Our target is a DUF6036 domain-containing protein from Actinomycetota, possibly one domain of it: MEFDRDFSEFVALLARHDVRYMIVGGYALAAHGLPRATGDLDAWIWTDSANADRLLAALAEFGFGDVGIEHDDLTSDDCVVQLGYPPYRIDLLTQISGVDFDAAWTRHIEVVLGGVVVPFIGRDDLIVNKRATGRPQDVADVLRLTGDAPTVDDDRF

We start from this 63-residue minibinder: RLFLATYAYVQRVAAEGRPPTVESLAESLAREGIDVPRDDLEEMVRAMHAAPPGDFVQKKRPQ

Backbone model:
Amino acid sequence: MEFDRDFSEFVALLARHDVRYMIVGGYALAAHGLPRATGDLDAWIWTDSANADRLLAALAEFGFGDVGIEHDDLTSDDCVVQLGYPPYRIDLLTQISGVDFDAAWTRHIEVVLGGVVVPFIGRDDLIVNKRATGRPQDVADVLRLTGDAPTVDDDRF
Amino acid sequence: RLFLATYAYVQRVAAEGRPPTVESLAESLAREGIDVPRDDLEEMVRAMHAAPPGDFVQKKRPQ
């Protein structure tokens, strides 16, 4: 799996500032063996007050200290902060459906990308998240992750 | 680099009172040595028009 250069810089800054987060969404699907085209980087943020402060510092170093992102945004459980424009957008999510952050953190996986350890949501938690979200693509993703639907091998025939 | 160049572009065109366009975005990014496929530039510009002028960051509450 390979990140765009800007995404790699972003996760490196999160690591340098000790920000606790997990990659979810399309890049997490790819990490669990379901590669598909995805432009957005989805980062699920720990809403701890000190973590929010560290995330704000990382954003400022990235160049976005004055863009209107506030501590309350990063500690609210119902906020999405979107940086940039598709297909090169970073989403900072304070909540995802069906999964508790602290519990999922104990089950996260780590992928080394460009010398940076990047935490990704675990496979089982990604399945729970997709089932709870329930959009048609999410249902298809669950079936592929669980082996109940055509995978690349099943698509052969 | 793409993010900082795009941010600077969006701020500049908003300050000048001009709308973002694919051609001017491509020129701005090219000055920074950034080559972006045209289909991606078109998607970016559509999103820029859907956002308030100068806003690089959007905040949404799910509801």

The binder's first helix lies against target D6 and a hydrophobic patch around F64 and L83. Its third helix meets the target loop from Y85 to Y88, and its tail pairs with the target strand at V80 and Q82, near acidic D73 and D78.

Nothing here is measured in a lab: the structures are predicted, and each outcome is called from a computed score. Every variant is built on the best design so far, the baseline, and swaps always refer to binder residues.

## Variant 1

Y7->F + F56->L scores about level with the baseline, so we keep neither. Binder F7 still covers target F64 and V67, suggesting the hydroxyl is dispensable. L56 trades target L83, G84 and Y85 for V67, and its backbone hydrogen bond shifts from G84 to Q82.

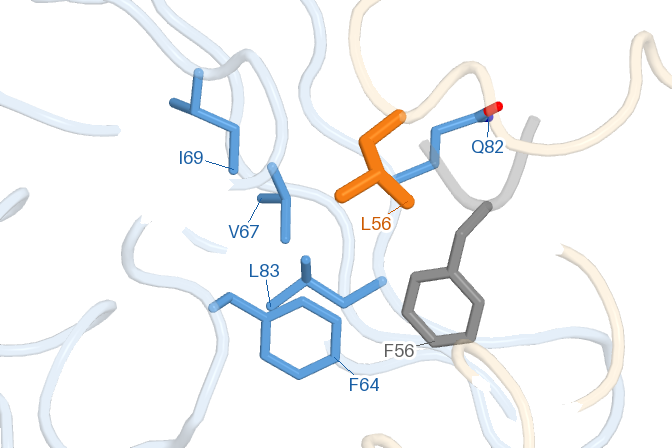
F56->L near target F64, V67 and L83, with the old binder laid onto the new pose, the old side chain gray, the new orange and target residues blue. Only one of the repeated predictions is pictured each time, with dashes for its possible hydrogen bonds; the text counts only contacts that most of the models share.

## Variant 2

V57->A leaves predicted affinity about the same. On the binder's strand, alanine keeps target V67 but gives up I69 and L83, contacts that appear to matter little. Valine stays.

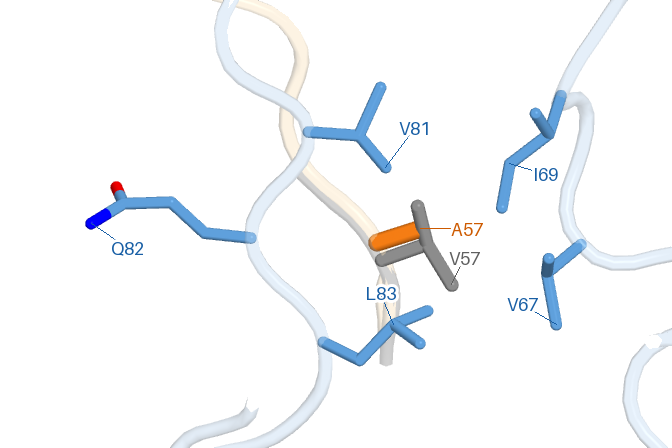
V57->A beside target V67, I69 and L83.

## Variant 3

T6->V + E43->R + P62->R scores above the baseline and replaces it. Binder V6 still meets target Y85, and R43 still meets P86 and P87. In the tail, R62 makes a backbone hydrogen bond to target D78, plausibly using the amide hydrogen that proline lacks. Added positive charge may also suit this acidic target, but we cannot separate the swaps.

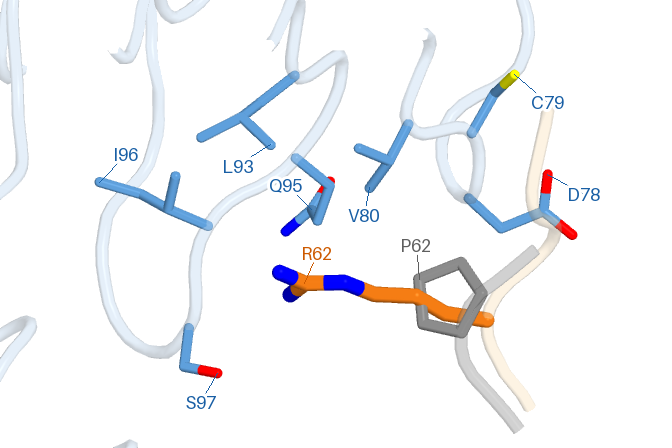
P62->R near target D78, V80 and Q95.

## Variant 4

With D40->L, predicted affinity is lower, and the model cannot place the binder reliably. In the third helix, aspartate rests against target P87 and hydrogen-bonds to Y88. Leucine's side chain cannot make that bond, which may explain the drop.

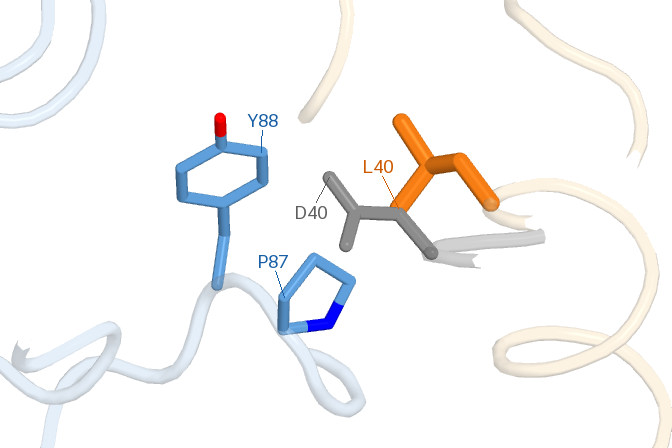
D40->L beside target P87 and Y88.

## Variant 5

D40->W + M44->F also scores below the baseline, again with an uncertain pose. Binder M44 normally fits between target Y85 and Y88, close to D40. Two bulky rings may crowd this loop, though losing the aspartate could be enough.

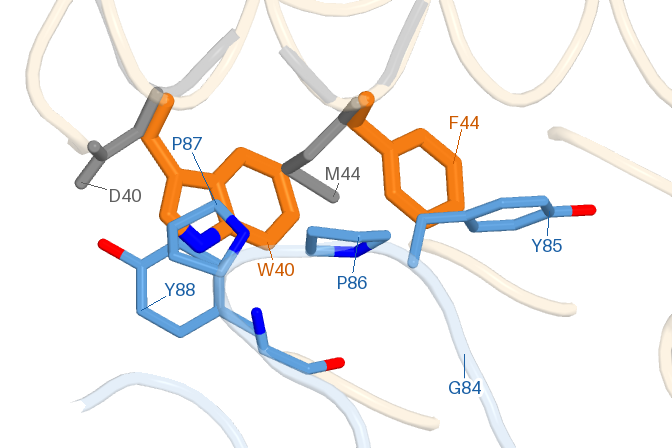
D40->W + M44->F near target Y85, P87 and Y88, with the variant laid onto the earlier pose.

## Variant 6

K60->Y roughly ties the baseline and is set aside. The strand keeps its backbone bond to target V80, while the ring lies against V80 and Q82. That packing may offset the loss of lysine's hydrogen bond to Q82.

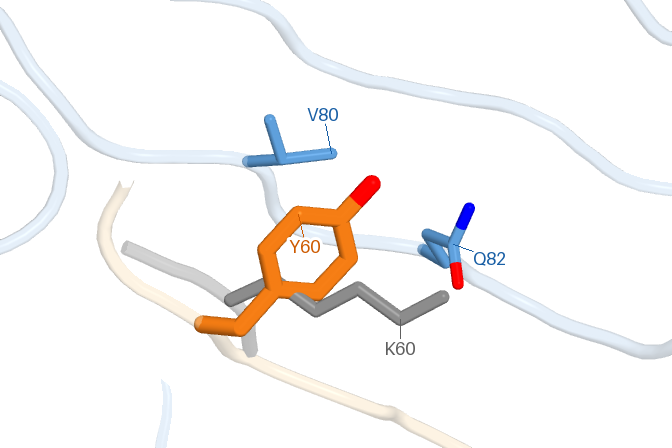
K60->Y beside target V80 and Q82.

## Variant 7

Predicted affinity hardly moves with P53->A, so proline remains. Neither residue in this binder loop touches the target steadily. Neighbouring G54 and F56 gain backbone hydrogen bonds to target Y85, without apparent benefit.

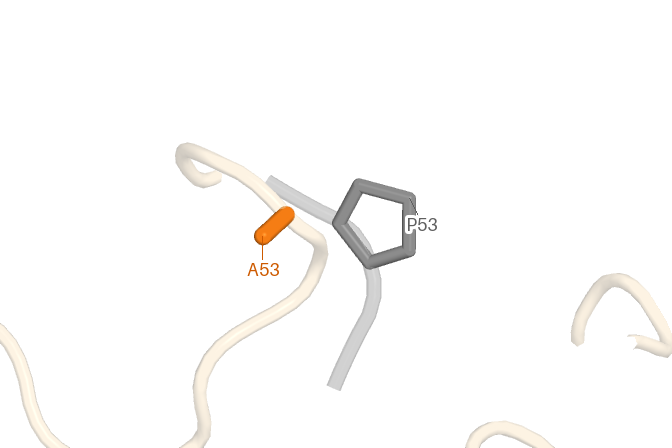
P53->A, with no target residue close enough to draw.

## Variant 8

V57->S scores below the baseline. Serine hydrogen-bonds to the backbone of target V67, but loses I69 and L83, and the binder's first helix sheds contacts with L83 and F64. Since alanine was tolerated, the likely problem is polarity in a greasy spot rather than size.

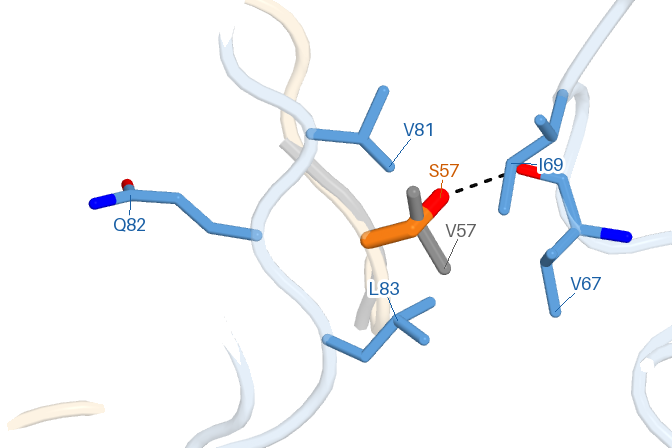
V57->S beside target V67, I69 and L83.

## Variant 9

For R1->M, predicted affinity is far higher, and we have a new baseline. The N-terminal arginine only grazes target D6 and E9, whereas methionine settles against D6. Arginine also sat near target R5 in the starting design, so relief of charge repulsion may contribute. At the other end, binder R62 picks up target V80 and Q95.

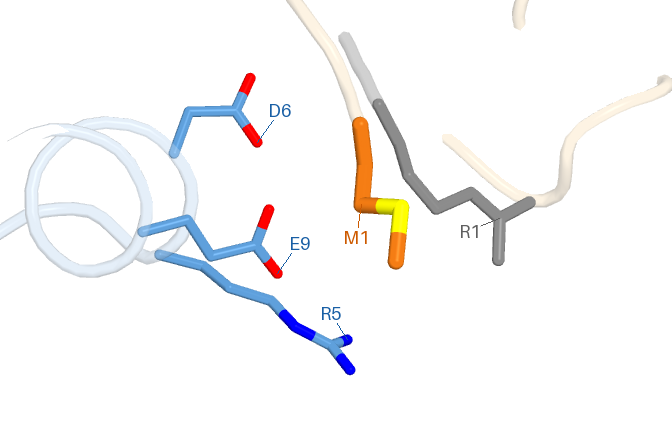
R1->M near target R5, D6 and E9.

## Variant 10

F3->M + A47->G scores above the baseline, and both swaps carry forward. Binder M3 keeps the backbone bond to target D6 and packing on L83 and I90, adding F64 while leaving F7, Y88 and R89. In the third helix, G47 pulls away from target Y85. Flexible methionine may fit the patch better, but the contacts offer no clear explanation.

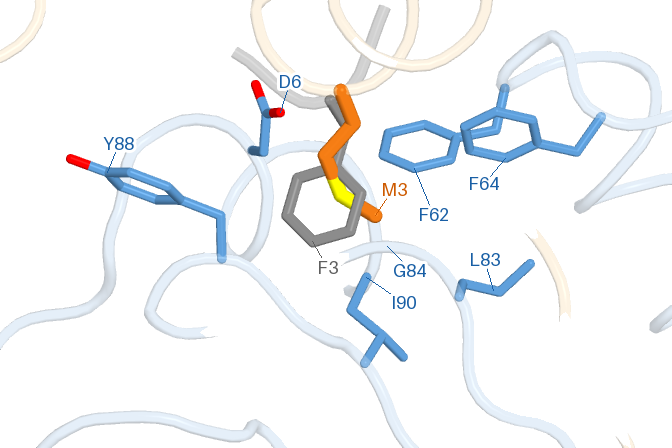
F3->M among target D6, F64, L83 and I90.

## Variant 11

D40->E + Q58->D gives far lower predicted affinity. Binder E40 retains the hydrogen bond to target Y88, and D58 retains backbone pairing with Q82, so their own contacts do not explain it. Nearby, binder F56 loses target L83. Extra negative charge, or aspartate's poor fit to strands, may be responsible.

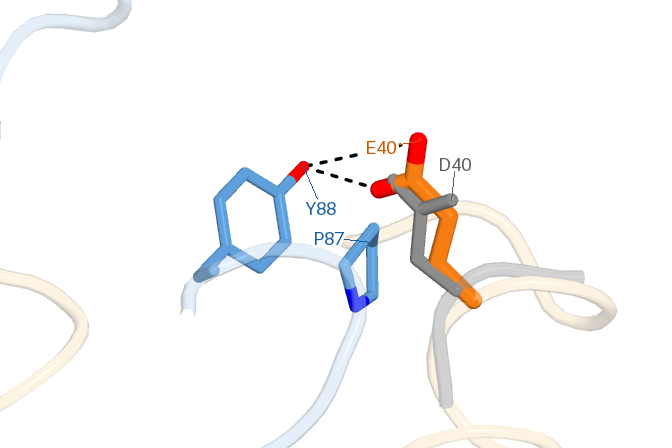
D40->E beside target P87 and Y88.

## Variant 12

V6->P scores far below the baseline. Proline scarcely reaches target Y85, where valine packed, and binder D55 loses its bond to Y85 too. Unable to donate a backbone hydrogen bond, proline probably distorts the first helix.

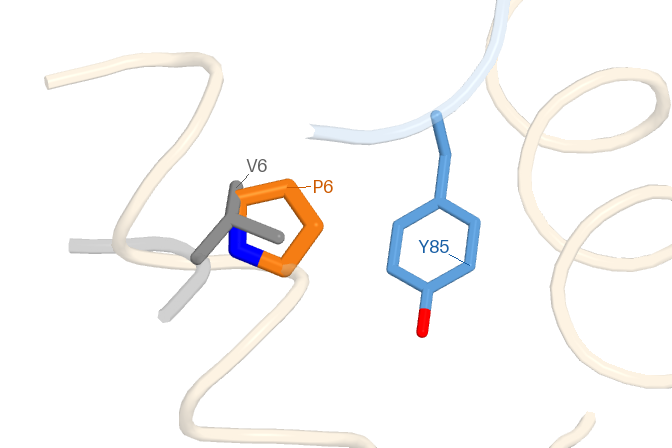
V6->P beside target Y85.

## Variant 13

Predicted affinity is higher with Y7->K + V57->A, which becomes the baseline. Binder K7 preserves the packing on target F64 and V67, and adds a salt bridge to D66 and a hydrogen bond to the G63 backbone. A57 again keeps only target V67. Because alanine alone was neutral on an earlier baseline, lysine is the likelier contributor: its carbon chain covers the patch while its charge reaches the rim.

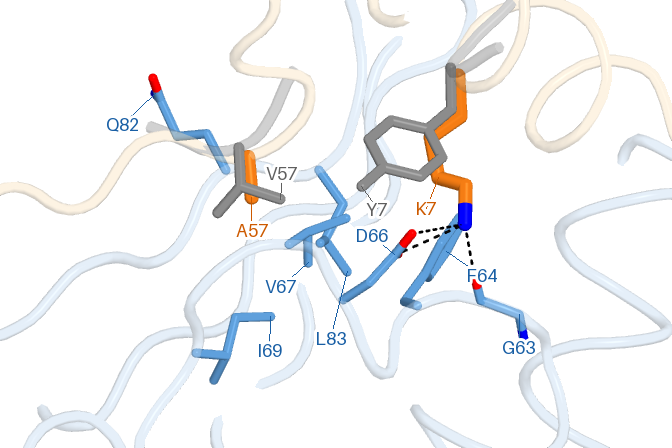
Y7->K + V57->A near target G63, F64, D66 and V67.

## Variant 14

L2->N + D55->L + K60->I scores far below the baseline, with no dependable pose to inspect. The swaps remove the leucine lying on target Y88 and the lysine bonding to Q82, and alter the loop residue whose backbone bonds to Y85. We cannot tell which matters most.

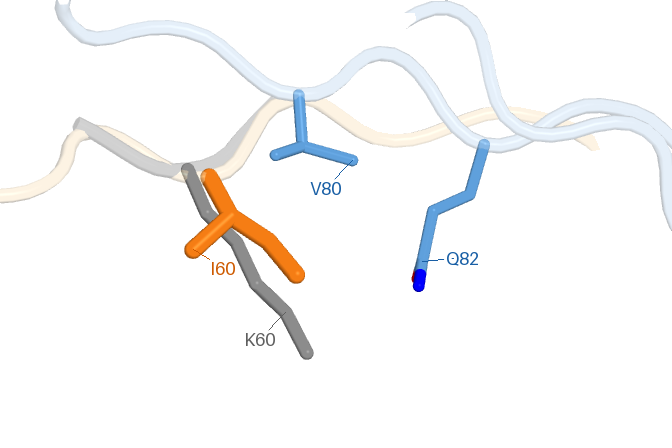
K60->I beside target V80 and Q82.

## Variant 15

With L2->F + D40->Y, predicted affinity is far lower. Binder F2 keeps leucine's contacts with target D6 and Y88. Y40 holds P87 but loses Y88, hydrogen bond included, and binder M44 loses Y88 as well. This fits a preference for aspartate at 40, though phenylalanine may share the cost.

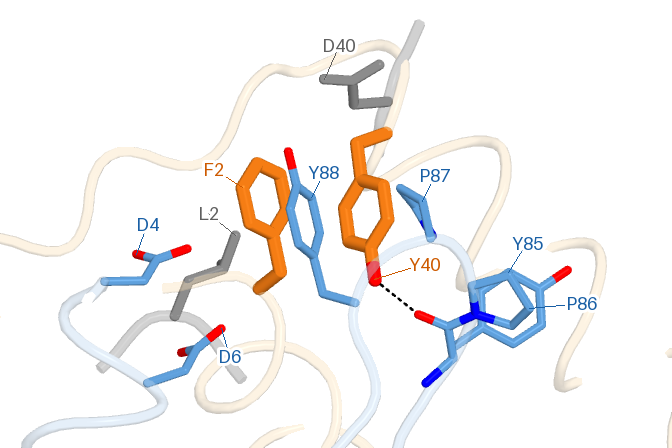
L2->F + D40->Y near target D6, P87 and Y88, with the old binder laid onto the new pose.

## Variant 16

L2->H + A57->E lands far below the baseline's score. Histidine keeps the backbone bond to target D6 but leaves Y88, and glutamate only brushes V67 and Q82. Both put polar groups where nonpolar ones packed, a plausible cost that echoes serine at 57.

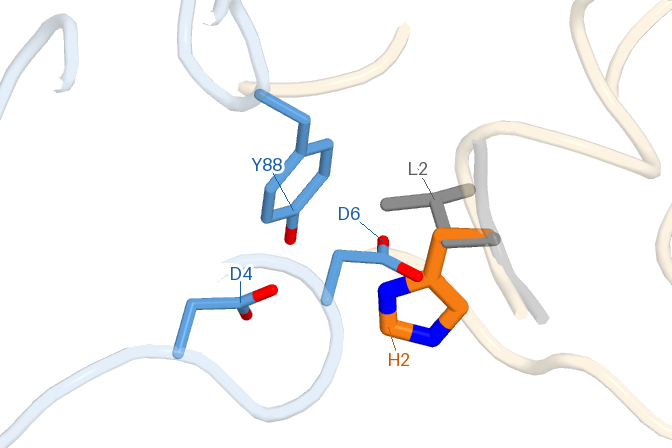
L2->H near target D4, D6 and Y88.

## Variant 17

Predicted affinity is far lower for V10->W + D55->Y, and the pose is unresolved. In the baseline, binder V10 packs against target Y85 while the D55 backbone bonds to it. Large rings may disrupt that arrangement or the binder's own fold.

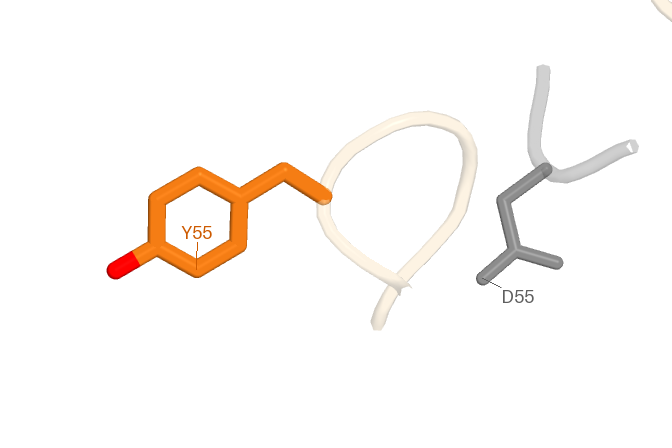
D55->Y, with the variant laid onto the earlier pose and no target residue close enough to draw.

## Variant 18

M1->R scores below the baseline. Methionine's backbone bond to target D6 disappears, and arginine once more just skims D6 and E9. The reversal supports the preference for methionine in variant 9.

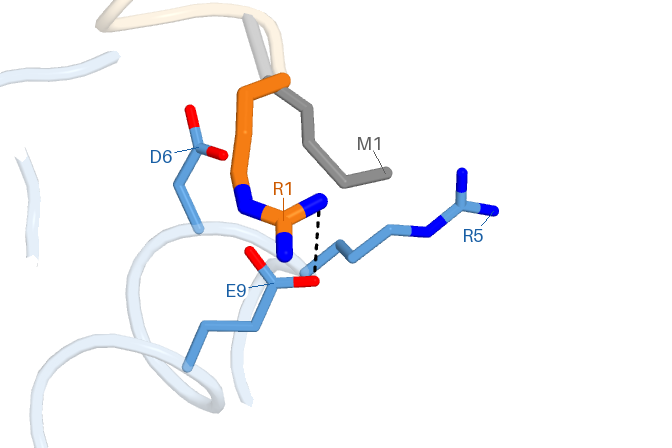
M1->R near target R5, D6 and E9.

## Variant 19

L2->V + F56->H + R62->E yields far lower predicted affinity. Binder V2 and E62 keep their predecessors' main contacts, but H56 largely withdraws from the patch spanning target F64, L83 and Y85, losing its backbone bond to G84. That withdrawal may hurt, as may placing an acid beside target D78.

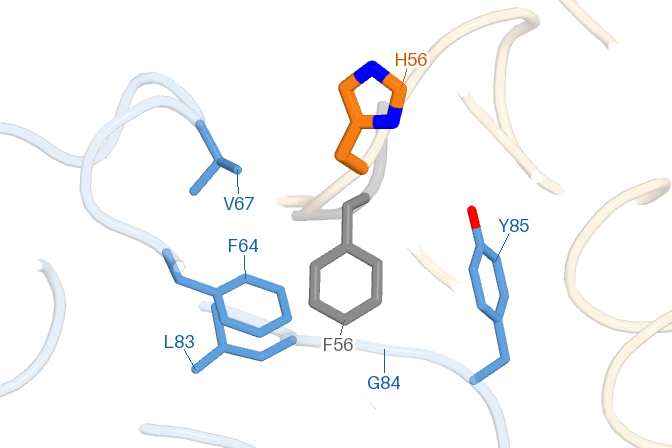
F56->H near target F64, V67, L83 and Y85.

## What this target wants

The best design comes from variant 13 and scores far above the start, with a confidently predicted interface. It carries R1->M + F3->M + T6->V + Y7->K + E43->R + A47->G + V57->A + P62->R.

Its sequence is: MLMLAVKAYVQRVAAEGRPPTVESLAESLAREGIDVPRDDLERMVRGMHAAPPGDFAQKKRRQ

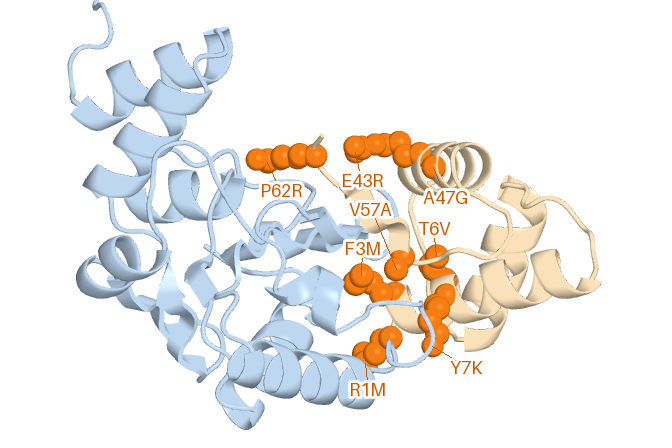
The final complex, with the target pale blue, the binder pale orange and side chains that differ from the start as orange spheres.

The predictions favor nonpolar cover for target F64, V67, L83 and I90, supplied by binder M3, L4, F56 and a small residue at 57. Lysine at binder position 7 joins that cover while reaching target D66. At the N-terminus, methionine is preferred to arginine, and the binder's backbone bonds to target D6.

Around target Y85 to Y88, the favored design uses aliphatic side chains at binder positions 2, 6, 10 and 44, with aspartate at 40 bonding to target Y88. Every variant replacing that aspartate scores lower, although only leucine is tested alone. The tail pairs its backbone with the target strand and offers K59 and R61 to target D73 and D78, while binder position 60 accepts lysine or tyrosine.

The predictions argue against proline within the first helix and polar residues at binder position 57. Less certainly, because those swaps come in groups, they also disfavor added acids in the tail, polar residues at binder positions 2 and 56, and bulky new rings around the target's Y85 loop.